The target is a bacterial AMMECR1 domain-containing protein.

Target sequence: MTLDQKERKRLLTLARASMESSVTQKPLPDFGKLPDKFQEECGAFVSLHKNGELRGCIGYILPVKPLSETILEMAKAAALHDNRFYPVVQNELAQIDIEISVLTPPVEIPSYHEFQVGQHGIFIKLRGRQAVFLPQVAVEQKWDKETTLQHLCAKAGLPENAWQDPNMEFSVFEAIVFGEKE

Starting minibinder sequence: RDYRLYRLEDPAGNRHTVKLVFAADAGPGSERYSVENVATGDFRILTPDQLERALAEARRWERLQ

Here is the predicted structure of the unmutated complex.
């Protein structure tokens, strides 16, 4: 899915309205007609930062709901349901910057060799365990590919070397990242 | 495959159908699950441990899908 500047701004407006309505316990405003492409099922994350620090971030990886619905739900979830943080309160709203990541559908790859740090998010599955990193994680942590895979296995509750298991399933995806802050 | 449905009876004896969707936080955090009450549309984000505990505390549950 491609998104132009107006579409990106419209999605940020949806996310902010959802966060503010949820925090203040008021109904969502009427958005009117949204672009038809926002009805396409799409994974997405809503990230909240306050004074440059992470304040909440939740998302769906798989395309299980329309993009607009995903943004509305994940903005609420990031503000109120990220249990790493206390719920956002009304007096914080003006200090929060919203960022959206819209995901391409995950594509299964033959092995970890096709995973490209800096380009791909990565999703793994093995023996009923699963875990995911968004594309920016390895870059922000300054991890190489093997270090990234080791941390991803640990995140899944697997041995750190499990990425070498021939039965591990790897999928990659990309993200379009845009925010209220330039 | 993209979501699961459960029928459960909570400790108070109330029956619910819930839709479970894989979610995640950004960064090195743990995976999450969106657990949606199908009748109301209300949802919560649970960790794997919280989900396991909620299922263990239910009087009954079964996976429908």
């Amino acid at each position: 899915m491609t998104l132009d500047q107006k579409e990106r701004k419209r999605l940020l407006t949806l996310a902010r309205a959802s966060m503010e309505s949820s925090v203040t316990q008021k109904p969502l405003p009427d958005f009117g007609k949204l672009p038809d492409k926002f009805q396409e099922e799409c994974g997405a994350f809503v990230s909240l930062h306050k004074n440059g620090e992470l304040r909440g971030c939740i998302g769906y990886i798989l395309p299980v709901k329309p993009l607009s619905e995903t943004i509305l739900e994940m903005a609420k979830a990031a503000a109120l349901h990220d249990n790493r943080f206390y719920p956002v309160v009304q007096n914080e709203l003006a200090q929060i910057d919203i960022e959206i990541s819209v995901l391409t559908p995950p594509v299964e790859i033959p092995s970890y060799h096709e995973f490209q740090v800096g380009q791909h998010g990565i999703f793994i599955k093995l023996r009923g365990r699963q875990a995911v990193f968004l594309p920016q994680v390895a870059v922000e942590q300054k991890w190489d590919k093997e270090t990234t895979l080791q941390h991803l296995c640990a995140k899944a509750g697997l041995p750190e070397n499990a990425w070498q298991d021939p039965n591990m399933e790897f999928s990659v995806f990309e993200a379009i990242v845009f925010g209220e802050k330039e | 495959r993209d979501y699961r449905l459960y029928r459960l009876e909570d400790p108070a004896g109330n029956r619910h159908t819930v839709k479970l969707v894989f979610a995640a936080d950004a960064g090195p955090g743990s995976e999450r699950y969106s657990v949606e009450n199908v009748a109301t549309g209300d949802f919560r984000i649970l960790t794997p441990d919280q989900l396991e505990r909620a299922l263990a505390e239910a009087r009954r549950w079964e996976r429908l899908q």

All structures and substitution effects described here are inferred by computer prediction, not measured.

What does A26Q + P28W + Y33S do to the starting design, the first reference? It underperforms in silico by a wide margin. Binder loop residue A26 rests against target C57, while P28 and strand residue Y33 only brush the target. The variant cannot be placed reliably, so the cause is unclear, though bulkier loop residues may crowd the site.

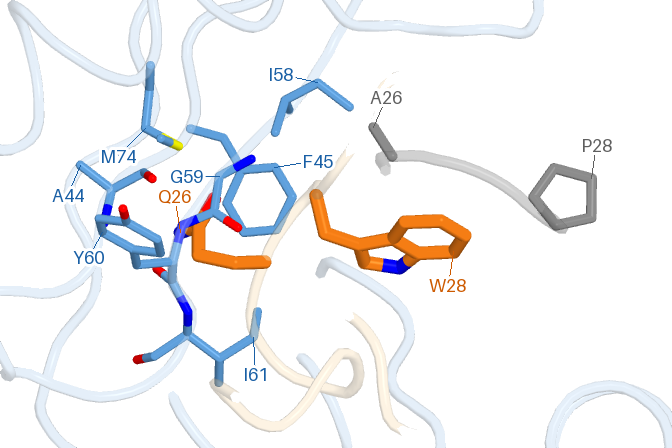
P28W and A26Q on the earlier pose near target F45, I58 and Y60, with old side chains gray, new ones orange and target residues blue. Here and below, any dashes link polar atoms that lie close in one sampled model; the text follows the consensus of the predictions, so the two can differ.

How does F22A + S30E + R32E fare? It performs on a par with the reference. On the binder's second strand, F22 contacts target I61, F123, Q130 and V132. In a shifted pose, A22 contacts F45 and I61 and makes a backbone hydrogen bond with G59. Binder E32 keeps the hydrogen bond to target N83 without placing a positive charge beside R84, while E30 loses a faint contact with K155. Gains and losses may cancel.

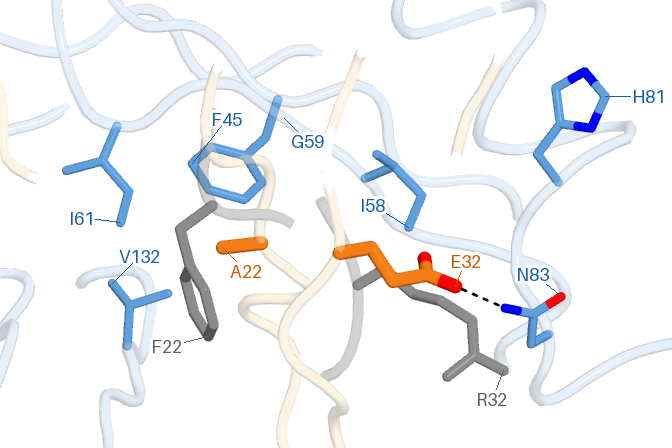
F22A and R32E on the new pose, with target F45, G59, I61 and N83.

What comes of K19Y + R53A + W61Y? This trial far outperforms the reference in silico and replaces it. Binder K19, on the second strand, has no stable contact, whereas Y19 lies against target Y60, V64 and K65. The pose shifts, and binder Y3 gains L62 and V64. A ring suits this largely nonpolar patch, and positions 53 and 61 make no lasting contact, so Y19 is the likeliest contributor, though it is not tested alone.

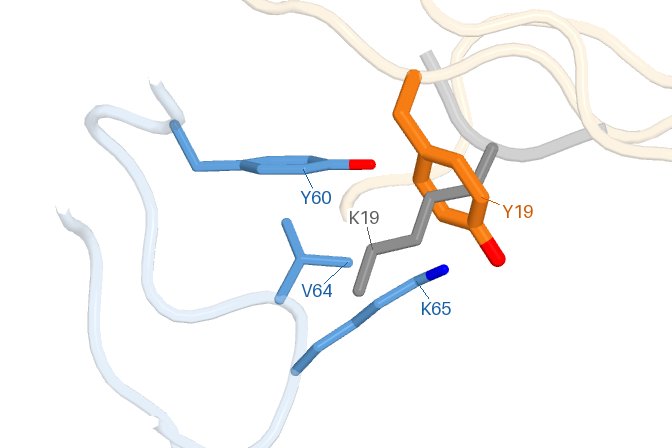
K19Y on the new pose, with target Y60, V64 and K65.

What happens with F22K + D25G + F43L? The variant underperforms heavily in silico. In the reference, binder F22 sits among target F45, I61 and V132, loop residue D25 meets L54, and F43, on the fourth strand, covers helical residues E73, K76 and A77. No dependable pose emerges. Putting a charge in the nonpolar pocket is plausibly costly, but the other substitutions also remove contact surface.

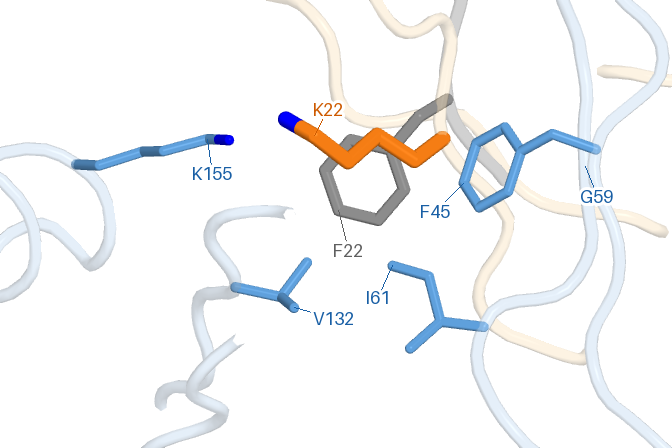
F22K with target F45, G59, I61 and V132.

Where does R4T + A26G lead? It outperforms the reference in silico and is carried forward. Binder position 4 has no stable contact either way. A26 grazes target Q136 and V137, and G26 instead grazes R84 and K155. Such faint contacts do not explain the gain, although glycine might let the loop settle more easily.

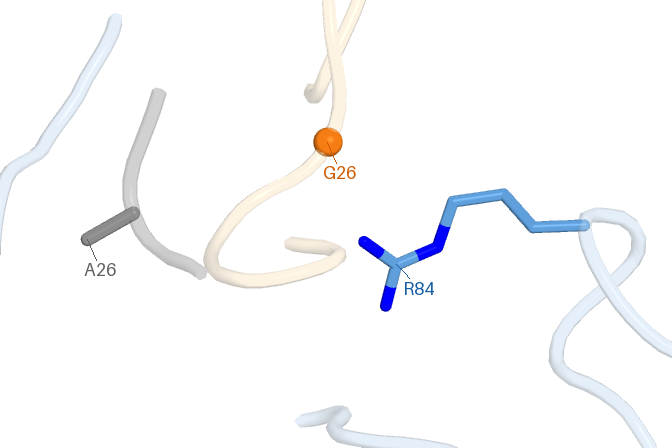
A26G on the new pose, with target R84.

How does Y3L + A24G compare? It runs about level with the reference, which stays. Binder L3 meets target L62, P63 and V64 just as Y3 does, suggesting that either hydrophobic side chain serves. G24, on the second strand, keeps its backbone pairing with target C57 but loses alanine's nonpolar contacts and a hydrogen bond to R84. New contacts from the adjoining binder loop to V137 and K155 may compensate.

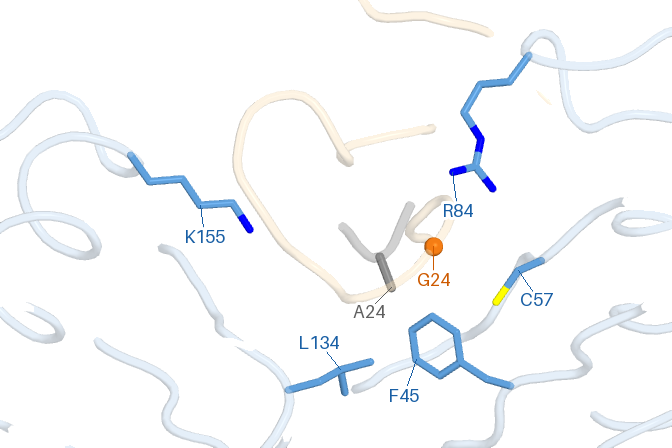
A24G with target F45, C57 and R84.

What is the effect of F22M + A24I + I45F? In silico, it underperforms badly. Binder F22 fills the pocket lined by target F45, I61, F123 and V132, A24 lies close against F45 and C57, and I45 meets A77 and H81 from the fourth strand. The variant has no trustworthy pose. All three replacements are hydrophobic, so shape may be the problem, perhaps through added bulk at 24 or 45.

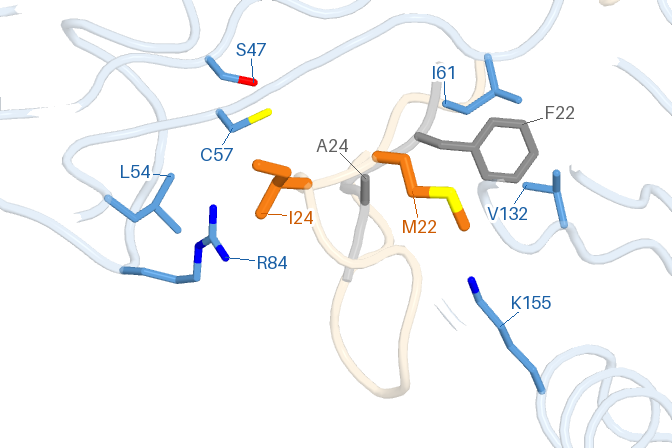
F22M and A24I with target C57, I61, R84 and V132.

What does E31Q + S34P + V38D bring? This trial greatly underperforms the reference in silico. On the binder's third strand, E31 hydrogen-bonds to the backbone of target Q130 and S34 skims Y60, while loop residue V38 has no regular partner. The prediction settles on no clear complex. Proline lacks the backbone NH used in strand pairing, so it may disturb the binder's own sheet.

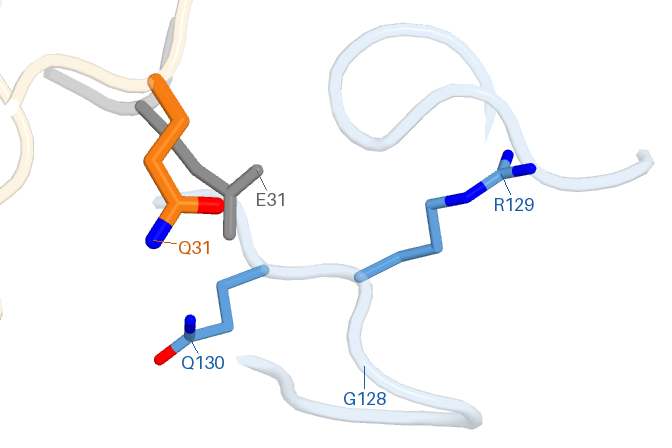
E31Q on the earlier pose, with target G128, R129 and Q130.

How does F22M + E36M turn out? It underperforms sharply in silico. The pair removes the binder's pocket-filling ring and the third-strand salt bridge from E36 to target K65. It also removes an acid near target E69 and E73, yet the binder's placement becomes uncertain. F22M has now appeared in two poor variants, though never alone.

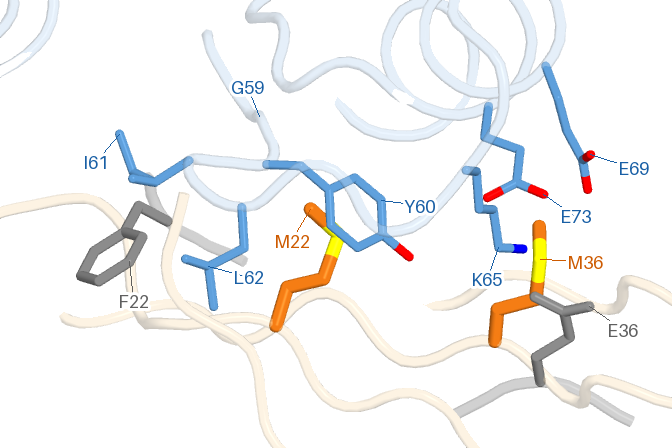
F22M and E36M on the earlier pose, with target I61, K65, E69 and E73.

What follows from G26D + E36W? The design underperforms by a large margin in silico. Binder G26 sits near target R84 and K155, where an acid might seem welcome, but the variant yields no reliable pose. Again the salt bridge to K65 is given up, which may matter, as may the loss of glycine's flexibility.

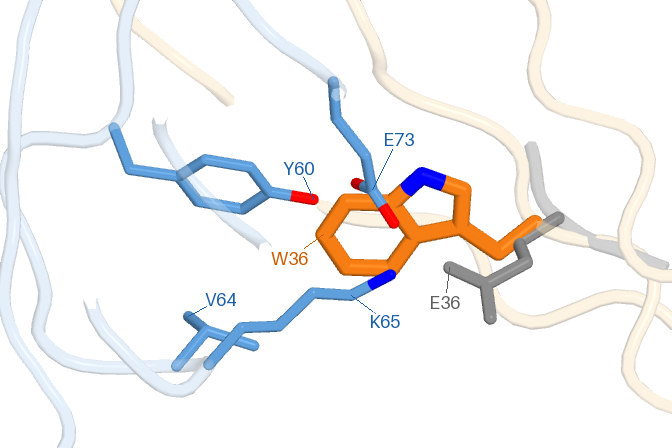
E36W on the earlier pose, with target Y60, V64, K65 and E73.

What is the result of E31L + R32E + F43E? It underperforms severely in silico. Binder L31 and E32 lose the hydrogen bonds to target Q130 and N83. E43 gains one to Y60, but gives up the ring's contact with the helix and brings a negative charge close to target E73. R32E appeared earlier without a net loss, which casts more suspicion on the other two substitutions.

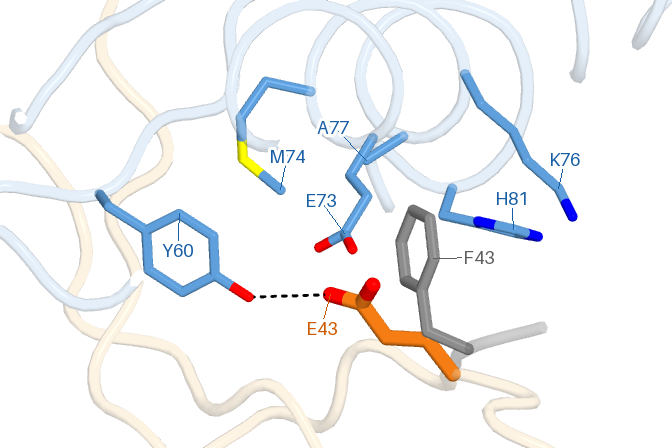
F43E with target Y60, E73, K76 and A77.

How does the design respond to Y19V + I45N? It underperforms the reference by far in silico, and no convincing pose is found. Valine is probably too short to span target Y60, V64 and K65 as binder Y19 does. Asparagine puts a polar group where I45 meets A77 and H81. Either change could be responsible.

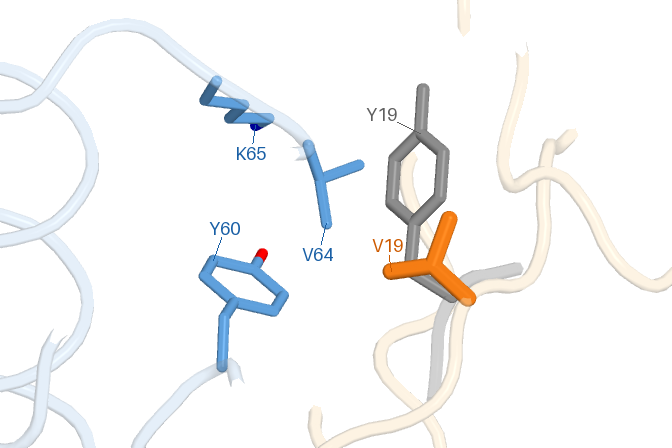
Y19V with target Y60, V64 and K65.

What changes with G27R + F43H? The variant strongly underperforms in silico. Binder loop position 27 only brushes target K155, before and after. H43 keeps contact with E73 but loses K76 and A77, and a new salt bridge from binder D25 to target R84 does not make up the difference. The smaller, more polar ring probably covers the helix less well.

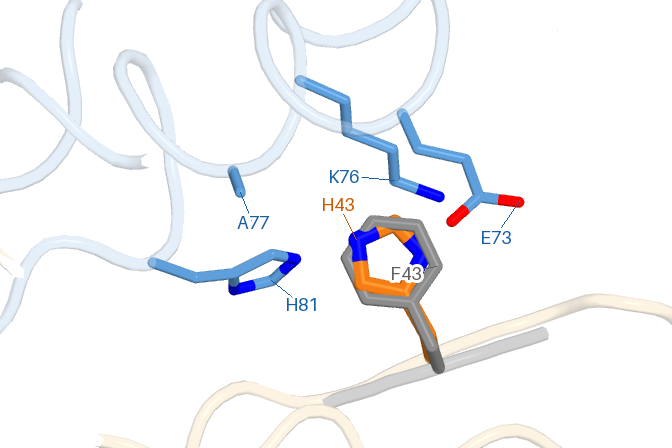
F43H with target E73, K76, A77 and H81.

What does A24W + D25Y + F43Y yield? In silico, it underperforms greatly. Binder W24 retains backbone pairing with target C57 but loses alanine's other contacts, and Y25 takes over contact with F45. Y43 hydrogen-bonds to the backbone of E73 and meets A77 and H81, but loses K76. The pose shifts, and binder Y19 loses K65. Bulk at 24 may be displacing the strand, consistent with the isoleucine trial.

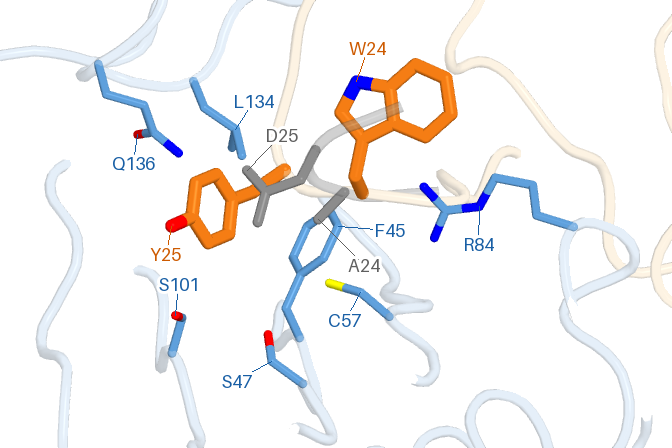
A24W and D25Y on the new pose, with target F45, C57 and R84.

What about Y19H + V21P + A23G? This trial underperforms the reference by a long way in silico. All three positions lie on the binder's second strand. H19 keeps target Y60 and V64 but loses K65, P21 keeps Y60 but loses I58 and G59, and G23, like alanine, makes only glancing contacts. Besides reducing contact, proline and glycine may destabilize the strand.

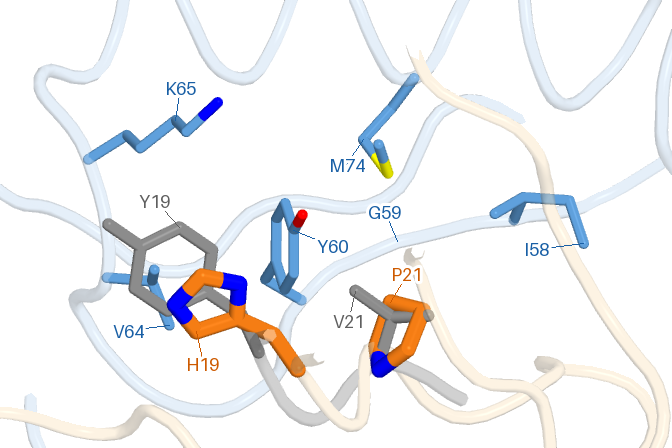
V21P and Y19H with target I58, G59, Y60, V64 and K65.

The best design overall carries R4T + K19Y + A26G + R53A + W61Y. It far outperforms the start in silico, and its interface is predicted with confidence.

Final sequence: RDYTLYRLEDPAGNRHTVYLVFAADGGPGSERYSVENVATGDFRILTPDQLEAALAEARRYERLQ

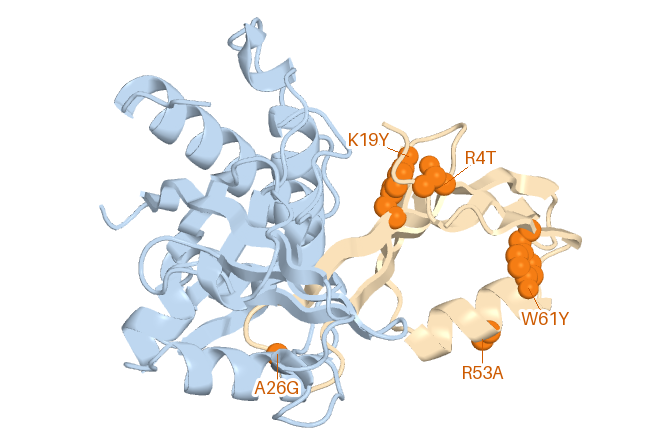
The final complex, with the target pale blue, the binder pale orange and side chains that differ from the start as orange spheres.

What does this target want from a binder? The predictions favor an intact strand whose backbone, at binder positions 22 and 24, pairs with target G59 and C57. Along it they favor tyrosine at 19 against target Y60, V64 and K65, valine at 21 against I58 and Y60, and a small residue at 24. Phenylalanine at 22 fills the nonpolar pocket, although alanine was tolerated in an earlier, shifted pose.

Around that strand, the preferred binder residues are tyrosine or leucine at 3, glycine at 26, and hydrophobic F43 and I45 against the target's helical surface from E73 to H81. Binder E31 and R32 supply hydrogen bonds, and E36 a salt bridge to target K65.

The predictions disfavor bulk at 24, proline within strands, lysine or methionine at 22, more polar residues at 43 and 45, and loss of the acid at 36. Every trial combines substitutions, so each of these preferences remains an inference.